A minibinder against holo-[acyl-carrier-protein] synthase

The starting design was an 87-residue helical minibinder that rested mainly on its second helix against holo-[acyl-carrier-protein] synthase from Myxococcia. All structures and binding effects described here came from computation rather than measurement.

Target sequence: MRGIGTDIVDVRRLSRSMRRQASFVEMVFSENERRFCDAQPRPDRHYAARFAAKEAFLKALGMGVFGGVALREIEVVREPGGASLLRLGPTAAAALRQAGGDHPLLSLSHQREMALAFVVVP

Starting binder sequence: QDFDFDVSDKEGRKRIAKVLKRLNKEIEKNPDFADYYFAKLLFYIDNKKEVKAFIKIAKAEKLKPIIKIAEKILKLIEEDDEEDEDD

A model of the two together, with the target as the first chain:
């Protein structure tokens, strides 16, 4: 096991960031993530969960908040059965290999105005 | 967790300076990441007092890219607060 990361995101704080900078969503989230979140009744909750997942992944690798990986490359994908997975772009995948990790495991949760992500890198 | 800053404390300001220097190096290595780091800073620095402190530290360290980012964030926060006053 290479690491464990967790992150908690205040949905209201993320919503403010998205409001304050129109391009924030494009900077942080993949096109697939945006399509999924925008289709939900409460898009901001789903955006917050995905932001938490990206941060939790970086923490699991020990890279800290300002690691050299673009957040949109750390993509949350929803499986047909409702489970969520991480799919990694080239830079994120290279960081995982350099850390000696295996495919990450993801668990998401949220309640009211807080979203939580938990990532294990075997 | 990693971004617990106390701008009122000398040790807190030293930690901020170290973070900003590292961030500046990352931007110099990968200029395309400037927008990404702008987005992260915008999320984590949520009020005028904190962003003004970051600007002061960035200026003292002469980190021009960071100064530009922080000044942009300050303007966005100020514009958001002024919209509430117009209602």
């Amino acid at each position: 096991m290479r690491g464990i990361g967790t992150d908690i995101v205040d949905v209201r704080r993320l919503s403010r960031s998205m409001r304050r900078q129109a391009s924030f969503v494009e900077m942080v989230f993949s096109e697939n993530e945006r399509r999924f979140c925008d289709a939900q009744p409460r898009p901001d909750r789903h955006y917050a969960a995905r932001f938490a997942a990206k941060e939790a992944f970086l923490k699991a690798l020990g890279m800290g908040v300002f690691g050299g990986v673009a957040l949109r490359e750390i993509e949350v994908v929803r499986e047909p059965g409702g489970a969520s997975l991480l799919r990694l772009g080239p830079t994120a995948a290279a960081a995982l290999r350099q850390a000696g990790g295996d495919h990450p495991l993801l668990s998401l949760s949220h309640q009211r105005e807080m979203a939580l992500a938990f990532v294990v890198v075997p | 967790q990693d971004f617990d800053f106390d701008v009122s404390d000398k040790e807190g300001r030293k930690r901020i300076a170290k973070v900003l220097k590292r961030l500046n190096k990352e931007i110099e290595k990968n200029p395309d990441f400037a927008d990404y780091y702008f987005a992260k800073l915008l999320f984590y620095i949520d009020n005028k007092k904190e962003v003004k402190a970051f600007i002061k530290i960035a200026k003292a360290e002469k980190l021009k890219p960071i100064i530009k980012i922080a000044e942009k964030i300050l303007k966005l926060i100020e514009e958001d607060d002024e919209e509430d006053e117009d209602d």

Along helix 2, binder F43 sat among target V9, R13, L14 and F51, while binder D35, F38 and A39 lay against target M27. The target loop from V65 to L71 met binder F33, Y36, Y37 and K40, and its F66 was surrounded by binder F3, V19, L23, Y37 and L41. Salt bridges joined binder K40 to target E55, binder D46 to target R13 and R16, and binder D80 to target R19 and R20.

Each variant was compared with its parent, the best design up to that point. All mutations were in the binder.

1. Y37H, in helix 2, was predicted to weaken binding. The tyrosine had packed against target F66 and hydrogen-bonded to its backbone. Histidine is shorter and more polar, so it may have been unable to do both here, but the variant could not be placed reliably on the target. Y37 was retained.

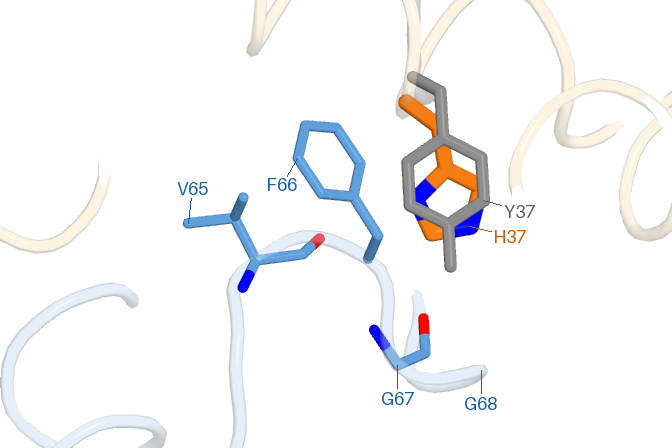
Y37H beside target V65, F66, G67 and G68, with the old side chain in gray, the new one in orange and target residues in blue. Throughout, dashed lines are the polar contacts of just the one model drawn; the text follows the consensus of the predictions, so the two can differ.

2. F33R with D46E ranked lower than the parent. F33, in helix 2, had covered target G68 and A70, and D46, in the following loop, had paired with target R13 and R16. Arginine brought charge to a small nonpolar patch, while glutamate kept its charge but extended its reach. Without a trustworthy pose or separate variants, neither could be blamed, and both were dropped.

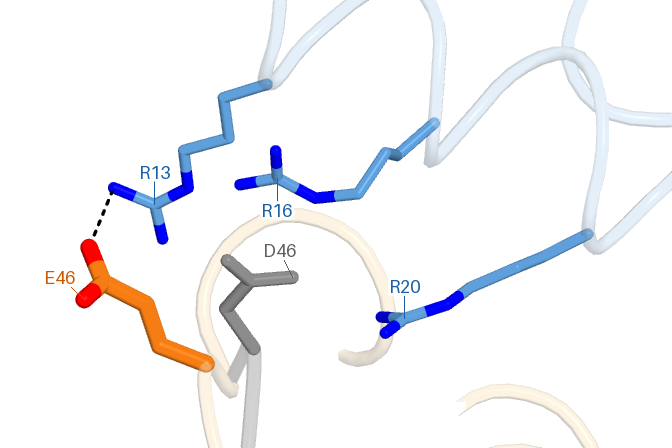
D46E with target R13, R16 and R20.

3. R22Q, in helix 1, was predicted to strengthen binding. The arginine had only grazed target F66, and the glutamine made no lasting contact. Removing a positive charge may have helped against an arginine-rich target, but the contacts did not explain the gain. This variant became the parent.

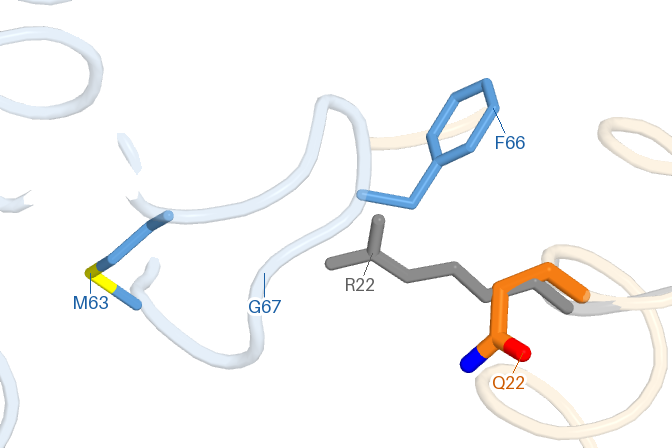
R22Q near target M63, F66 and G67.

4. With D84Q, in helix 4, the design ranked lower. The aspartate had no persistent contact with the target, and the variant's pose was uncertain. Loss of negative charge was a possible cause, though no specific interaction showed it. D84 stayed.

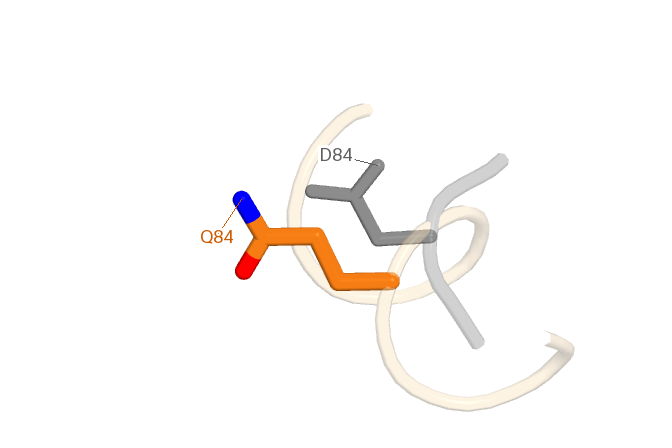
D84Q, with no target residue close enough to be drawn.

5. Y44F, in helix 2, was predicted to weaken binding greatly. The tyrosine had only brushed target R13, F51 and E55, yet without its hydroxyl no dependable pose emerged. Since the ring was preserved, the result suggested that this polar group mattered more than its light contacts implied. The parent was kept.

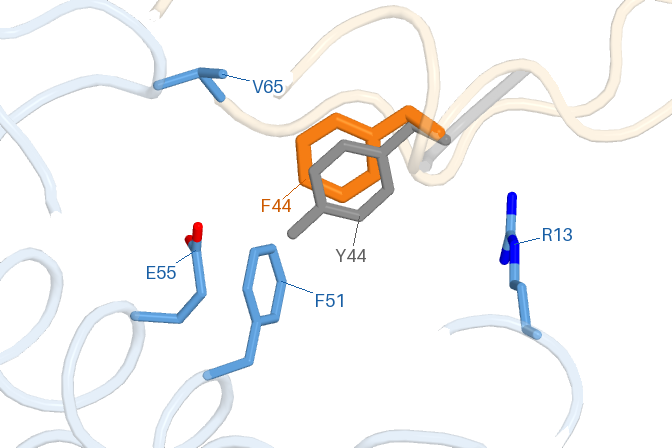
Y44F among target R13, F51, E55 and V65.

6. Y37H, now on the parent carrying Q22, ranked lower. Here the tyrosine had packed on target F66 and hydrogen-bonded to the backbone of both F66 and G67. The histidine variant again had no reliable placement, consistent with this parent depending on the tyrosine's hold on the loop. It was discarded.

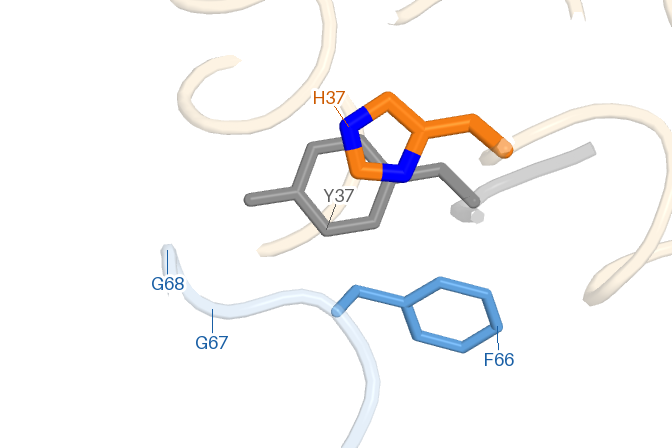
Y37H next to target F66, G67 and G68.

7. D35N together with D80N ranked far lower. D35, in helix 2, had lain against target M27, and D80, in helix 4, had formed salt bridges with target R19 and R20. Asparagine preserves the size of aspartate but not its charge, so weaker attraction to the target was a plausible cause. The pose was unresolved and the two effects could not be separated. Neither mutation was kept.

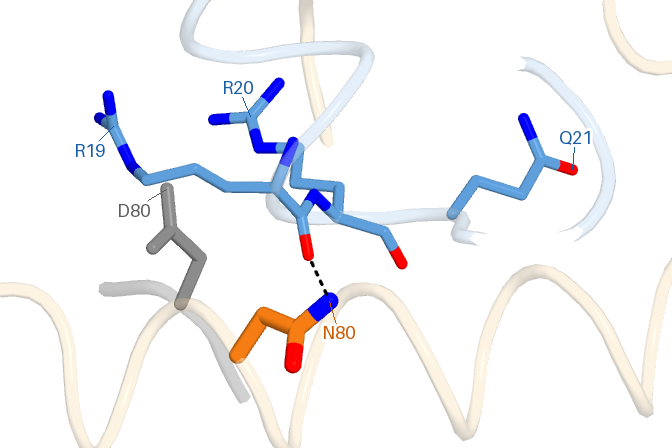
D80N beside target R19, R20 and Q21.

8. F3L with Y36N was predicted to strengthen binding. In the N-terminal loop, F3 had touched target V65 and F66, whereas leucine touched only F66. In helix 2, Y36 had packed on target M27, A70 and R72, whereas asparagine stayed on A70 and hydrogen-bonded to the backbone of V69 and L71, as a short amide is well suited to do. Elsewhere, binder D81 gained a salt bridge with target R20, and binder Y37 lost its bonds to the F66 and G67 backbone. Neither mutation could be credited alone, and both entered the parent.

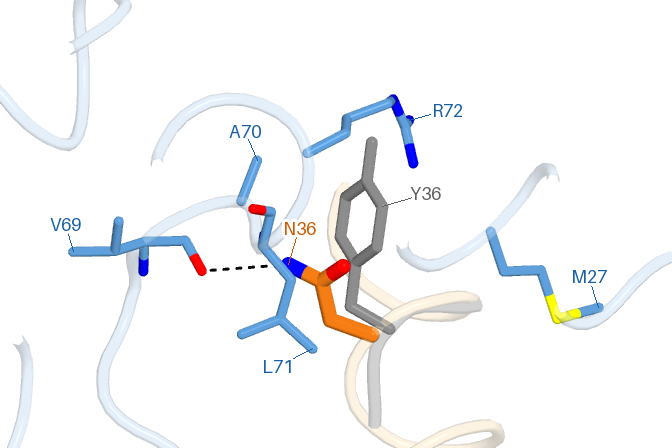
Y36N with target M27, V69, A70, L71 and R72.

9. K40I, in helix 2, ranked higher. The lysine had formed a salt bridge with target E55 and a hydrogen bond to the V65 backbone, while packing on V65, F66 and L71. Isoleucine kept only the packing, which suggested that these nonpolar neighbours suited a branched hydrocarbon better than a charge that is costly to bury. Binder Y37 gained a bond to the target G68 backbone and binder D46 a salt bridge with target R20, while binder N36 lost its bond to target V69. I40 was carried forward.

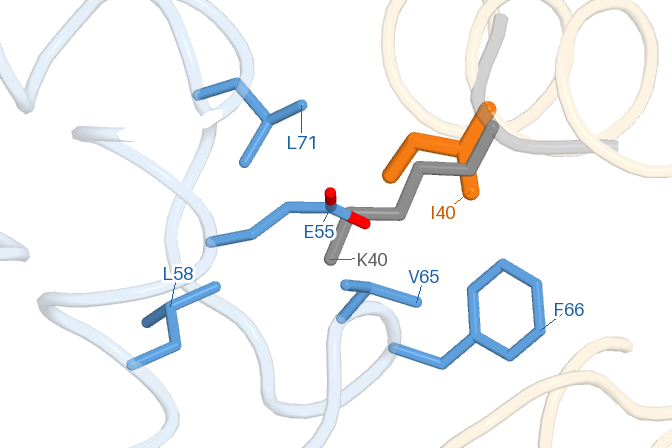
K40I among target E55, L58, V65, F66 and L71.

10. A large drop in predicted binding followed F43Q, in helix 2. The phenylalanine had filled the space between target V9, R13, L14 and F51. Glutamine offered a polar amide in place of a broad nonpolar ring, probably a poor match for this pocket, and the variant found no convincing pose. F43 remained.

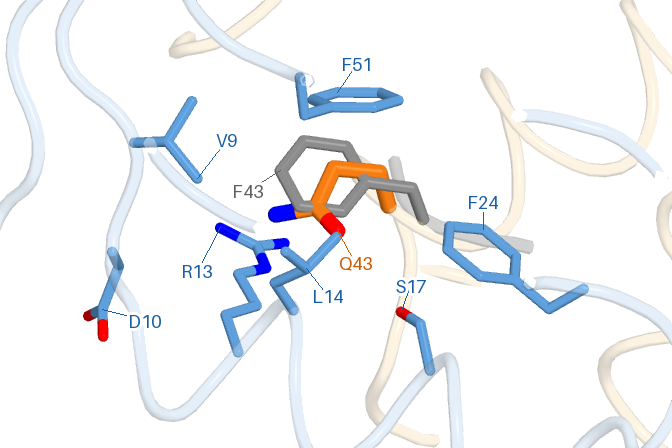
F43Q surrounded by target V9, D10, R13, L14, S17, F24 and F51.

11. E26V, in helix 1, ranked lower. The glutamate had skimmed target F66, G67 and G68, and the valine made no consistent contact. Binder Y37 regained its bond to the F66 backbone, but binder D46 lost its packing on target R13 and its polar links to R20. That distant loss may have contributed, although the cause was unclear. E26 was retained.

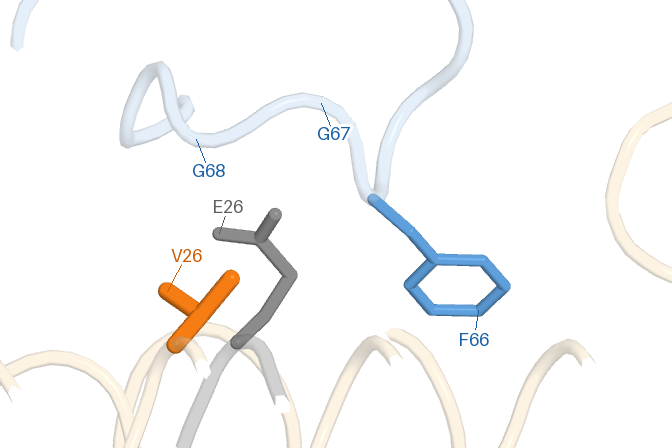
E26V near target F66, G67 and G68.

12. Y37H with D80H left predicted binding about the same. H37 still packed on target F66 but lacked the tyrosine's bond to the G68 backbone. H80 still packed on target R20 but lacked the salt bridges to R19 and R20. Binder F43 also gained contact with target F24. These polar links thus seemed dispensable in this parent, unless the changes offset each other. The pair was not adopted.

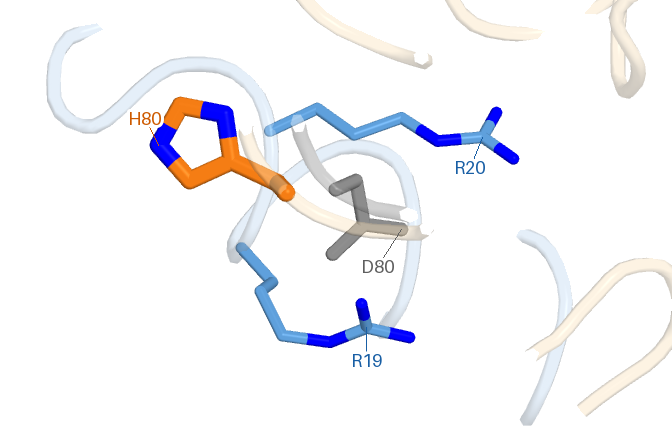
D80H beside target R19 and R20.

13. L23E, in helix 1, ranked far lower. Glutamate touched target F66 as leucine had, but it placed a charge in the nonpolar cluster around that ring, which was probably unfavorable. Binder V19 lost contact with F66 and binder Y37 lost its bond to the G68 backbone, while binder Y44 gained packing on target E55. The parent kept L23.

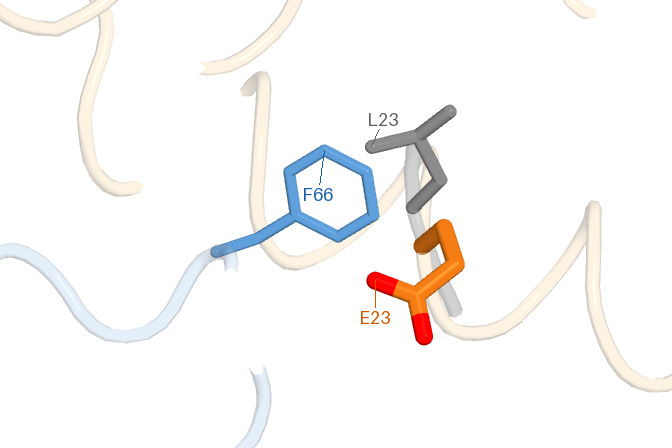
L23E at target F66, with the old binder laid onto the new pose.

14. D84E made no appreciable difference to the ranking. The longer side chain reached target R19 and formed a salt bridge that aspartate had not. Such exposed pairs often add little because water competes for both partners. Together with D84Q, this suggested that charge mattered more here than reach. The parent was unchanged.

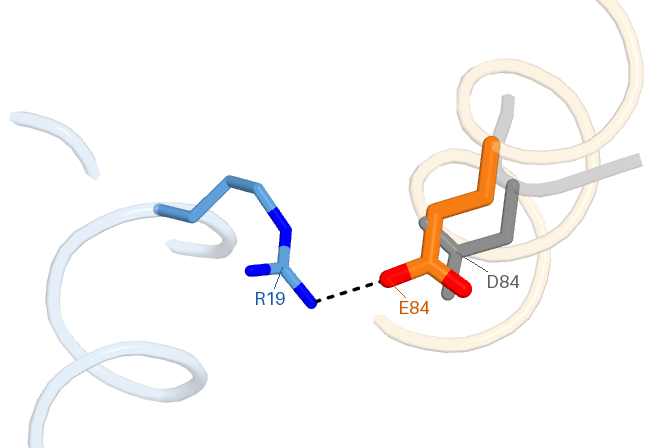
D84E with target R19.

15. L3T, in the N-terminal loop, ranked level with the parent. Leucine had packed on target F66, whereas threonine only brushed V65, and binder D2 gained a salt bridge with target K59. Either the new pair compensated or position 3 contributed little. L3 stayed.

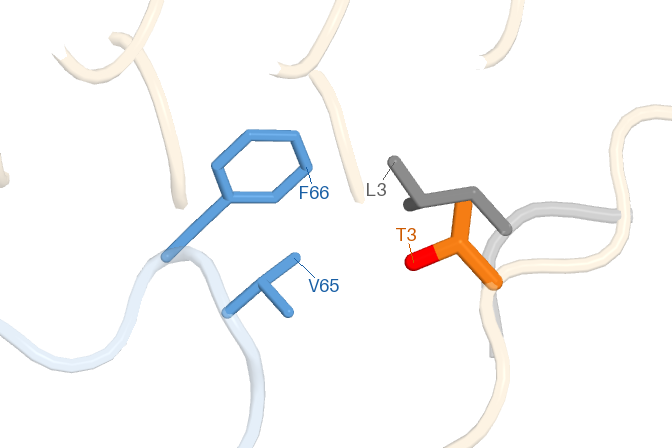
L3T near target V65 and F66.

16. F33L, in helix 2, was predicted to strengthen binding. Phenylalanine had lain over target G68, V69 and A70, and leucine covered just G68 and A70. A smaller nonpolar side chain may have fitted the loop more easily, although no new contact accounted for the gain. This variant became the parent.

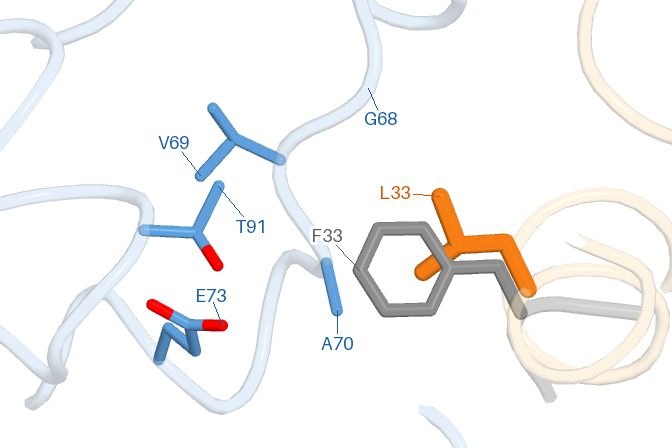
F33L with target G68, V69, A70, E73 and T91.

17. Y37H, on the parent carrying L33, left predicted binding essentially unchanged. Histidine preserved the packing on target F66 but not the bond to the G68 backbone, and binder L76 lost contact with target R20. This mutation had ranked lower when Y37 bonded to the F66 backbone, so its cost appeared to depend on the surrounding design, perhaps because N36 and I40 now helped hold the loop. Y37 was kept.

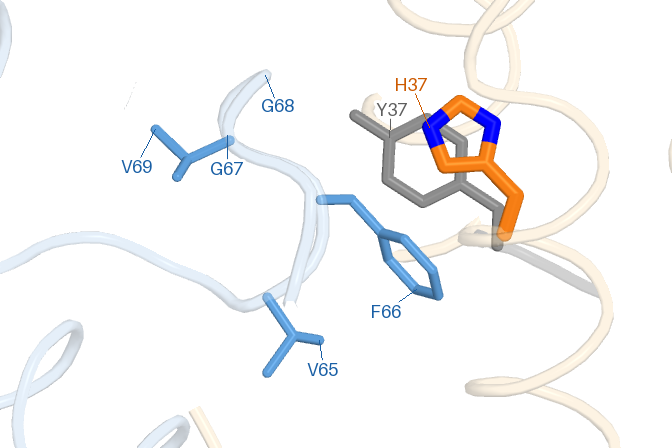
Y37H beside target V65, F66, G67, G68 and V69.

The best design was variant 16, carrying F3L, R22Q, F33L, Y36N and K40I. It ranked far higher than the start, and its interface was predicted with confidence.

Final binder sequence: QDLDFDVSDKEGRKRIAKVLKQLNKEIEKNPDLADNYFAILLFYIDNKKEVKAFIKIAKAEKLKPIIKIAEKILKLIEEDDEEDEDD

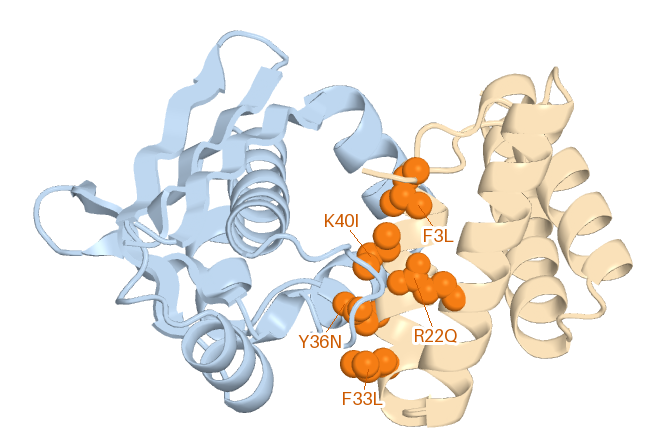
The final complex, with the target in pale blue, the binder in pale orange and side chains that differ from the start as orange spheres.

Overall, the predictions favored nonpolar packing centered on helix 2. They preferred an aromatic ring at binder 43 for the pocket of target V9, L14 and F51, isoleucine at 40 against target V65, F66 and L71, and leucines at 23 against F66 and at 33 over G68 and A70. Position 44 favored tyrosine, which hydrogen-bonded to target E55 in the final model. Position 37 supplied a ring against F66, with tyrosine the safer choice. Asparagine at 36 bonded to the loop backbone, though it was tested only alongside F3L, and position 3 was tolerant.

At the edge, the predictions favored glutamine over arginine at binder 22 and retaining acids at 26 and 84. Binder D46 and D80 paired with the target's arginines, but neither was tested alone, and the salt bridges of D80 appeared replaceable. The changes most clearly to avoid were a charge at 23, a polar amide at 43, loss of the hydroxyl at 44, and neutralizing 35 and 80 together.